Student: The binder covers a surface of the DUF302 domain-containing protein from Poseidonibacter lekithochrous where hydrophobic strand residues lie flanked by helices and loops.

The target sequence is: MKYSTKSKKSVQEVVDSIVRNSKKRDFGVMNICDVHNMLHSKGASFTGDCQVLDISNPHHVLNLLSTSMDMSMILPSKVFIHSENGETVISMIKAKQFYRKFTDKLDNVADEVEKEMIAIIDSSK

The starting minibinder, of 67 residues, is: SDNSMSDEDFKELLEIARKELKELKENGKGLDFSDPETQDLIIIAIFLYIKFPNDEEVRELFKEVFN

Predicted complex (target, then binder):
Amino acid sequence: MKYSTKSKKSVQEVVDSIVRNSKKRDFGVMNICDVHNMLHSKGASFTGDCQVLDISNPHHVLNLLSTSMDMSMILPSKVFIHSENGETVISMIKAKQFYRKFTDKLDNVADEVEKEMIAIIDSSK
Amino acid sequence: SDNSMSDEDFKELLEIARKELKELKENGKGLDFSDPETQDLIIIAIFLYIKFPNDEEVRELFKEVFN
């Protein structure tokens, strides 16, 4: 299940805000992927505007990987910022349901990750 | 909010994801999260799932990548 919200800011303004607001909560943006450029490098004609931010708190990541190395498939958390009909949309998959595909032993960490990520997004829209 | 992607873009993304998943599986070790092509596949799979969570082909792709 996803969390999704809209912003009147541009995609780049939202990206910049998330970078700043992540730092305030001890989260780091580890990577930014320009999906348009990535898909075009593979020969696609994709016309959308989408940025993907890899965001994590190191303590959460260490806890999650120490419990299941298969969590590496979905870490760090990804936030998608994209244009739809002239509006900026911010989306992510909620941590609790996503982590439960790998283990049921991380609900407390998943709840904390989900809470903090939603707070970062909401303060950046 | 799901209507911004053209049918052509959707088909192209799904084809790219299927091709890359097949190539990664044929290289014999499953998905390696440190591999740049695997990360690109993960991004495409999640993006399609966010946009079209009820599409049957998208759900199957998502399942194959993460299960």

How do they meet?

Tutor: Every structure and binding outcome here comes from prediction, and nothing is measured. Binder helix 2 lies across target M38, F80 and I93. Helix 1 covers target L39, K42 and F46, and helix 3 reaches target I74 and F98.

Student: What does D9E+L31W+D40E+I46V do to the binder?

Tutor: Originally, D9 touches target F46 and T47, loop residue L31 meets target M73, D40 pairs with target K42, and I46 rests on target F80, I93 and F98. Predicted binding is about the same, so the starting design stays. Both glutamates keep the old partners, W31 shifts to target K101, and V46 loses target F98. The changes may be individually mild or may offset each other.

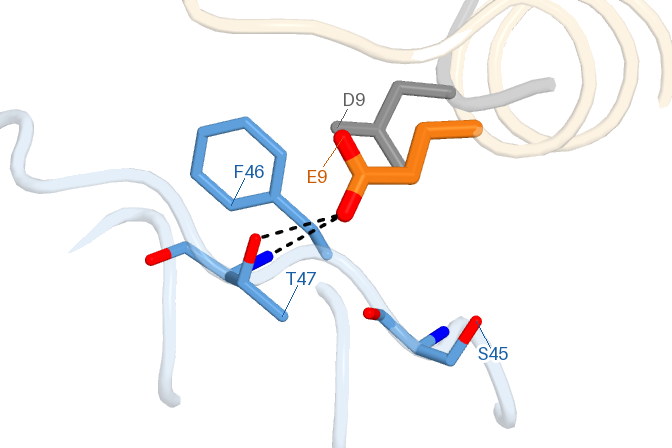
D9E beside target S45, F46 and T47, with the old side chain gray, the new one orange and target residues blue. Throughout, dashed lines are the polar contacts of just the one model drawn; the discussion ignores those that don't recur across predictions.

Student: And E12D alone?

Tutor: E12, in helix 1, lies against target A44 and hydrogen-bonds to S45. The variant is predicted to bind about as tightly and is set aside. The shorter aspartate hardly reaches either partner, which suggests those bonds contribute little.

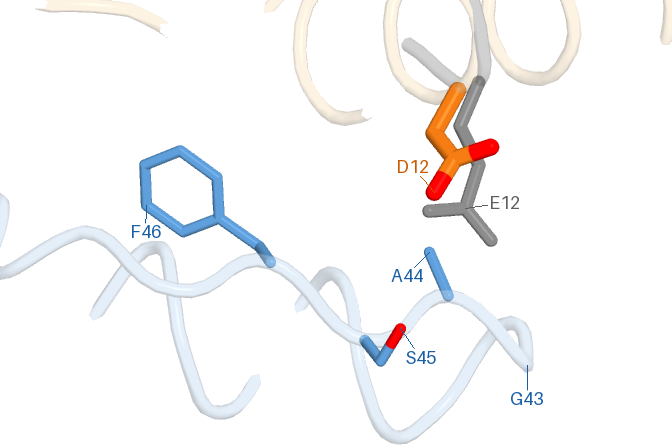
E12D near target A44 and S45.

Student: What about F33N?

Tutor: F33 sits in the loop before helix 2, against target S72. This variant is predicted to bind more tightly and becomes the best design so far. N33 hydrogen-bonds to the backbone of target S72 and L75 and touches M73, which binder T38 now reaches too. A smaller side chain probably lets this loop settle better.

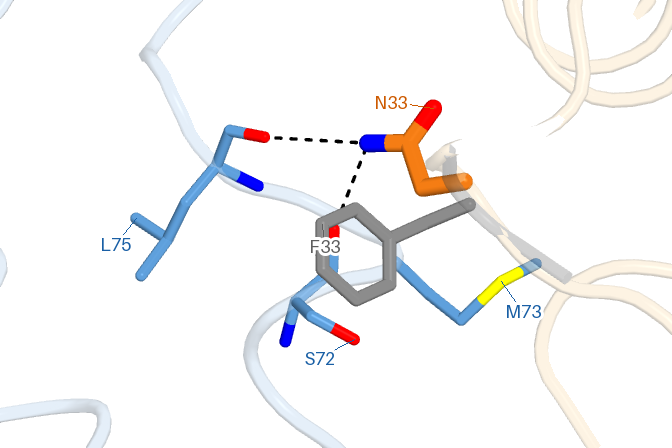
F33N with target S72, M73 and L75.

Student: Suppose S4N+L13Q+D32V+I42V is added.

Tutor: S4 contacts target E84, L13 lies on target L39 and F46, and I42 meets target M73, which binder D32 only grazes. The result is predicted to bind more weakly and is dropped. N4 gains a hydrogen bond to target N85, but Q13 loses F46, V42 trades M73 for K78, and V32 has no lasting partner. Reduced hydrophobic cover is a plausible cause, though no substitution is isolated.

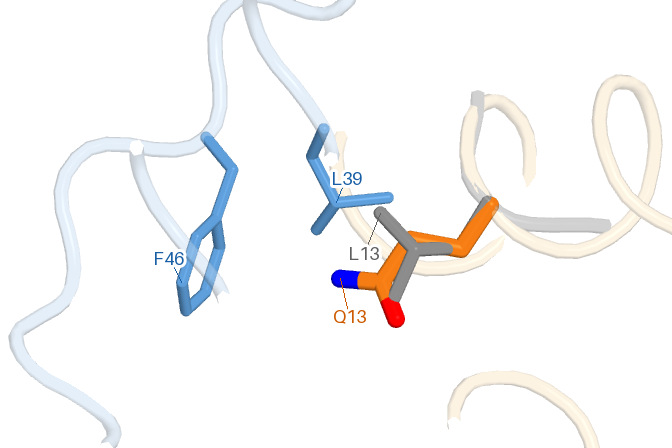
L13Q with target L39 and F46.

Student: How does K19R fare?

Tutor: K19, in helix 1, has no consistent contact with the target. Predicted binding is essentially unchanged, and lysine stays. Arginine merely brushes target K42, so this position seems peripheral.

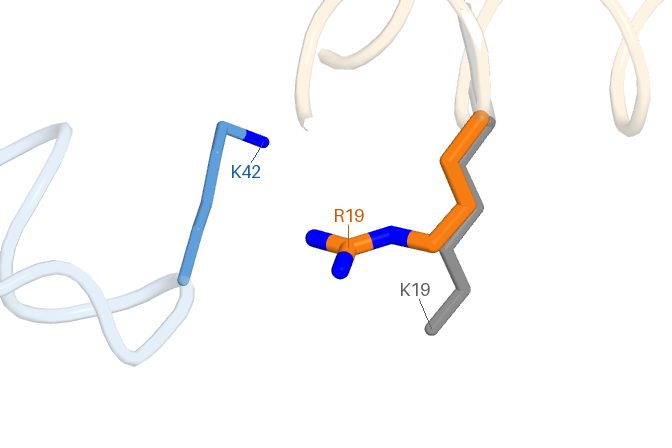
K19R near target K42.

Student: What happens with D2N+S4F+F47L+K51R?

Tutor: In the opening loop, D2 is free and S4 touches target E84. In helix 2, F47 contacts target F46, C50, F80 and H82, while K51 forms a salt bridge with target E84. The variant is predicted to bind more tightly, and all four substitutions carry forward.

F4 now lies against target F46, G48, C50, H82 and E84, while L47 keeps only F80. R51 preserves the bridge, and N2 makes just glancing contact. The loop's new ring appears to take over space vacated by the helix's old one, so those two substitutions may work as a pair.

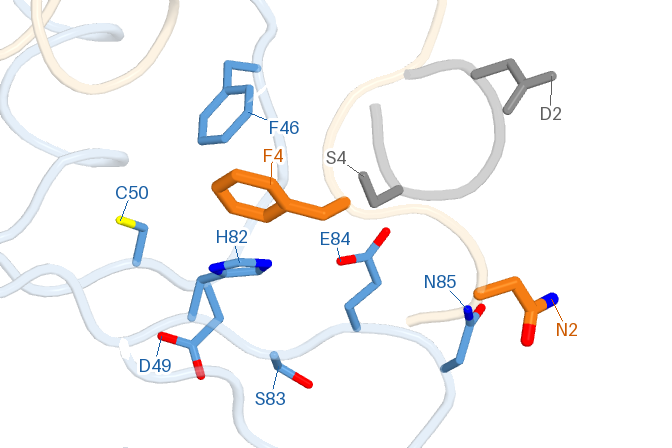
S4F and D2N with target F46, C50, H82, E84 and N85.

Student: And E12Y+I44M+R51N+F66G?

Tutor: E12 bonds to target S45, I44 touches target M38 and L39, R51 pairs with target E84, and F66 in helix 3 covers target I74 and F98. This combination is predicted to bind far more weakly and is discarded. Y12 bonds to the backbone of target G43 and M44 keeps its partners, but N51 loses the bridge and G66 only skims target F102. Glycine leaves a hydrophobic patch uncovered, a likely contributor among the four changes.

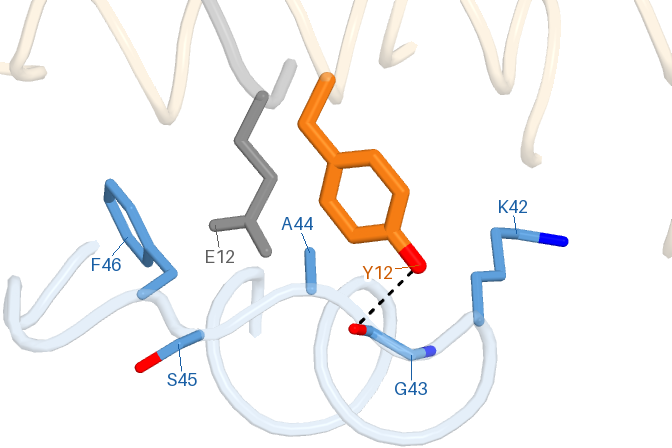
E12Y beside target G43, A44 and S45.

Student: What comes of I50L+R51Q?

Tutor: I50 lies on target F80, S91, M92 and I93, with a backbone hydrogen bond to K2, and R51 bridges to target E84. With both replaced, the binder is predicted to bind more tightly, making this the best design so far. L50 keeps those contacts and also leans on target K2, while Q51 gives up the bridge. Binder N3 gains target N85, and binder I43 gains target F80. A closer fit along the strands may outweigh the lost charge pair.

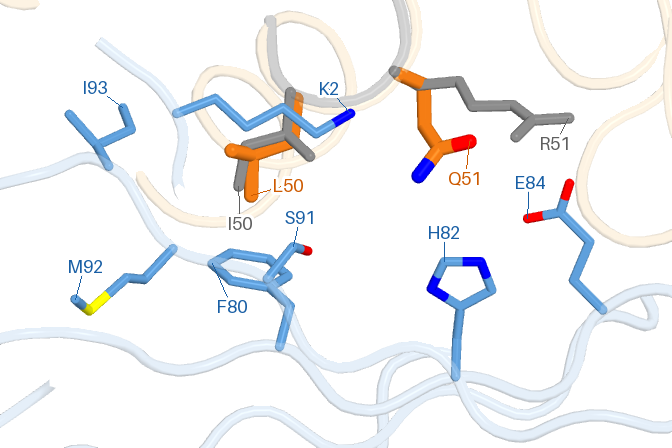
I50L and R51Q with target K2, F80, E84 and I93.

Student: How about I16Q+T38V+D40S+L47F?

Tutor: I16 touches target A44, T38 meets target M73, D40 pairs with target K42, and L47 rests on target F80. The variant is predicted to bind more weakly, so none is kept. Q16 moves to target K42, S40 replaces the salt bridge with a hydrogen bond, and V38 keeps its partner. F47 regains target F46 as binder F4 loses it, suggesting that the two rings compete, though the other changes could matter too.

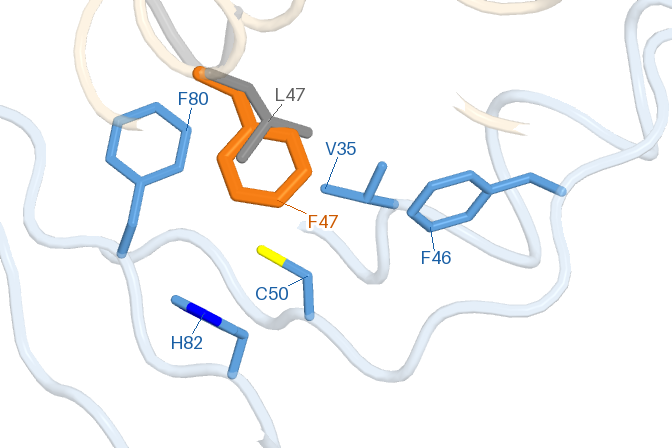
L47F among target F46, C50, F80 and H82.

Student: What does T38S+I46Y do?

Tutor: Both are in helix 2, T38 against target M73 and I46 against target F80 and I93. The pair is predicted to bind much more weakly and is left behind. S38 loses its contact, and although Y46 adds target K78 and F98, binder I43 comes off target F80. The bulky tyrosine may disturb how the helix sits, so touching more residues need not mean fitting better.

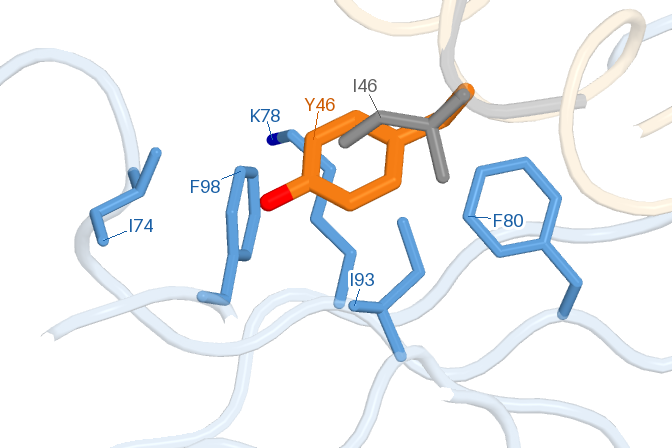
I46Y with target K78, F80, I93 and F98.

Student: And N33A by itself?

Tutor: N33 hydrogen-bonds to the backbone of target S72 and L75. The alanine version is predicted to bind about equally well, and asparagine remains. A33 nestles against target S72 and M73 without those bonds. The earlier gain here therefore probably owes more to removing phenylalanine's bulk than to hydrogen bonding.

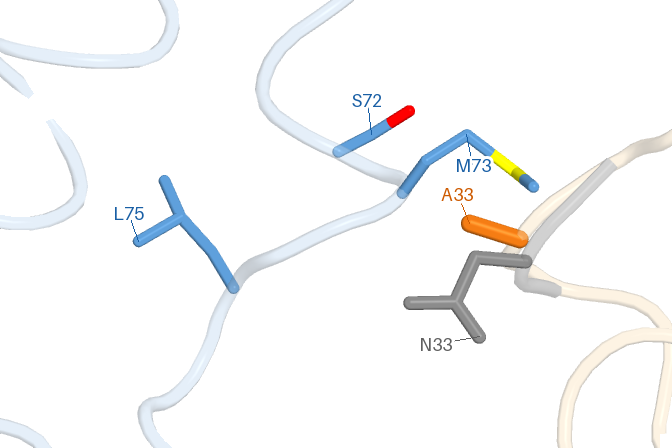
N33A with target S72, M73 and L75.

Student: What about L31F+L47S+L50A+Q51A?

Tutor: L31 touches target M73, L47 and L50 share target F80, and Q51 lightly brushes target H82 and E84. This variant is predicted to bind far more weakly and is rejected. It cannot be placed reliably on the target, so its contacts are unknown. Shrinking both leucines plausibly strips away central hydrophobic packing.

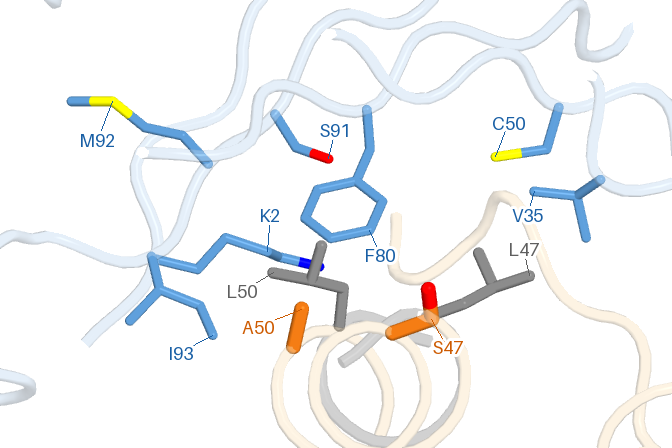
L50A and L47S with target K2, C50, F80 and I93.

Student: And N33L+L47K+Q51S+F66M?

Tutor: Beforehand, N33 holds the target backbone, L47 covers target F80, Q51 is hardly engaged, and F66 lies on target I74 and F98. Here too the design is predicted to bind far more weakly and is dropped. The modelled arrangement is too uncertain to give contacts. A charged lysine facing target F80 could be costly, but that is an inference from chemistry alone.

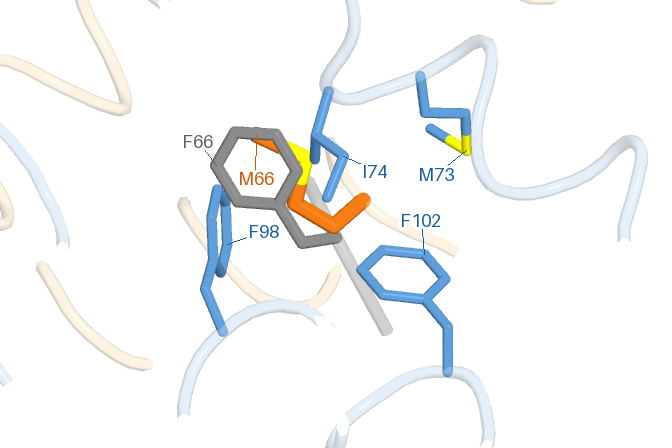
F66M near target I74, F98 and F102.

Student: How does E12M+F66N compare?

Tutor: E12 bonds to target S45, and F66 covers target I74 and F98. Against the best design so far, it is predicted to bind more weakly and is not adopted. M12 lies along target A44, S45 and F46, whereas N66 scarcely reaches F98 and K101. Binder L13, I16 and L31 also lose contacts. Since E12D sheds the same hydrogen bonds harmlessly, the missing ring is the likelier cause.

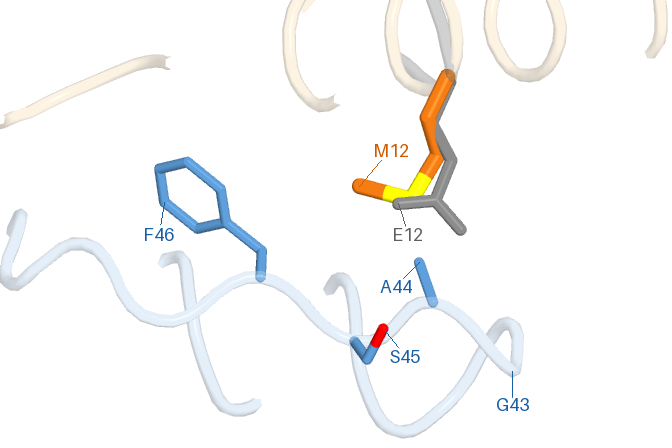
E12M beside target A44, S45 and F46.

Student: What happens with E20R+I43V?

Tutor: E20 forms a salt bridge with target K42, and I43 contacts target C33, M38, K78 and F80. Predicted binding stays level, so the design is left as it is. R20 disengages, and V43 keeps all but target C33. That bridge and the extra methyl group both appear dispensable.

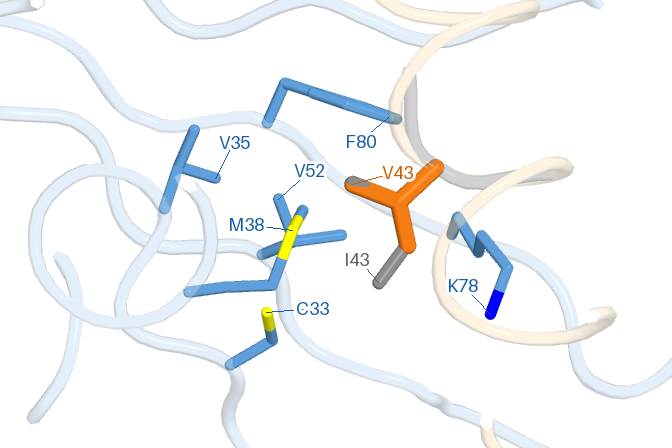
I43V among target C33, M38, K78 and F80.

Student: And D40T+F66D?

Tutor: D40 touches target M38 and pairs with K42, while F66 rests on target I74 and F98. The variant is predicted to bind much more weakly and is discarded. T40 keeps its neighbours but loses the salt bridge. D66 forms a new one with target K101, yet leaves I74. A charge pair apparently cannot make up for losing both the aromatic cover and the original bridge.

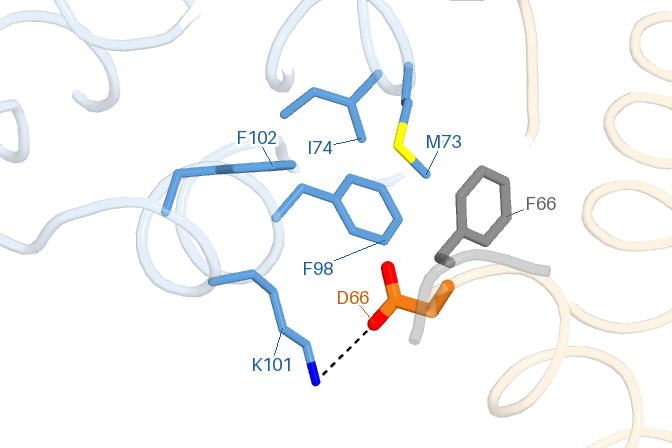
F66D with target I74, F98 and K101.

Student: What does L13F do?

Tutor: L13, in helix 1, sits against target L39 and F46. The variant is predicted to bind with similar strength, and leucine stays. Phenylalanine meets the same two residues, so the extra bulk seems to add little.

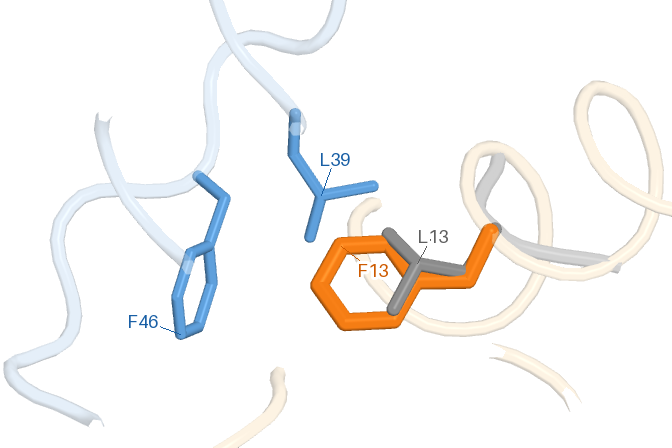
L13F with target L39 and F46.

Student: Which design is best overall?

Tutor: The one carrying D2N+S4F+F33N+F47L+I50L+K51Q, which is predicted to bind far more tightly than the start, with a confidently modelled interface.

Its sequence is: SNNFMSDEDFKELLEIARKELKELKENGKGLDNSDPETQDLIIIAILLYLQFPNDEEVRELFKEVFN

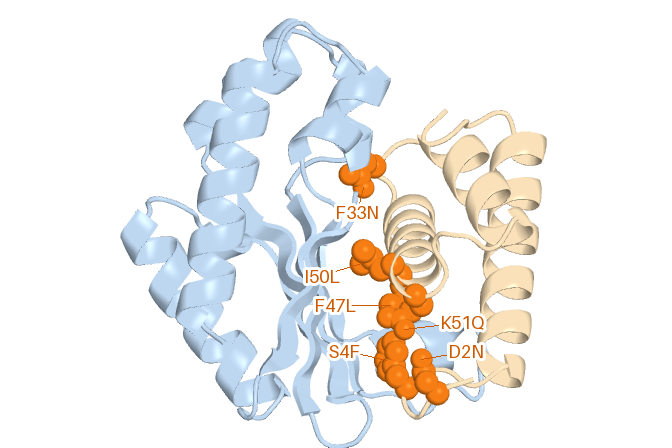
The final complex, with the target pale blue, the binder pale orange and side chains that differ from the start as orange spheres.

Student: So what does this target want from a binder?

Tutor: The predictions favor medium-sized aliphatic side chains at binder positions 43, 46, 47 and 50, gathered around target F80. They favor aromatic rings on either side: binder F4 by target F46 and H82, alongside leucine at 47, and binder F62 and F66 on target F98. Binder position 33 suits a small residue, 13 a hydrophobic one, and 40 probably an acid facing target K42. The polar contacts at binder positions 12, 20 and 51 seem less important.

They disfavor variants with small or charged residues in place of the central leucines, tyrosine at 46, rings at both 4 and 47, or no phenylalanine at 66. Those warnings all come from combined substitutions, so each position's share remains uncertain.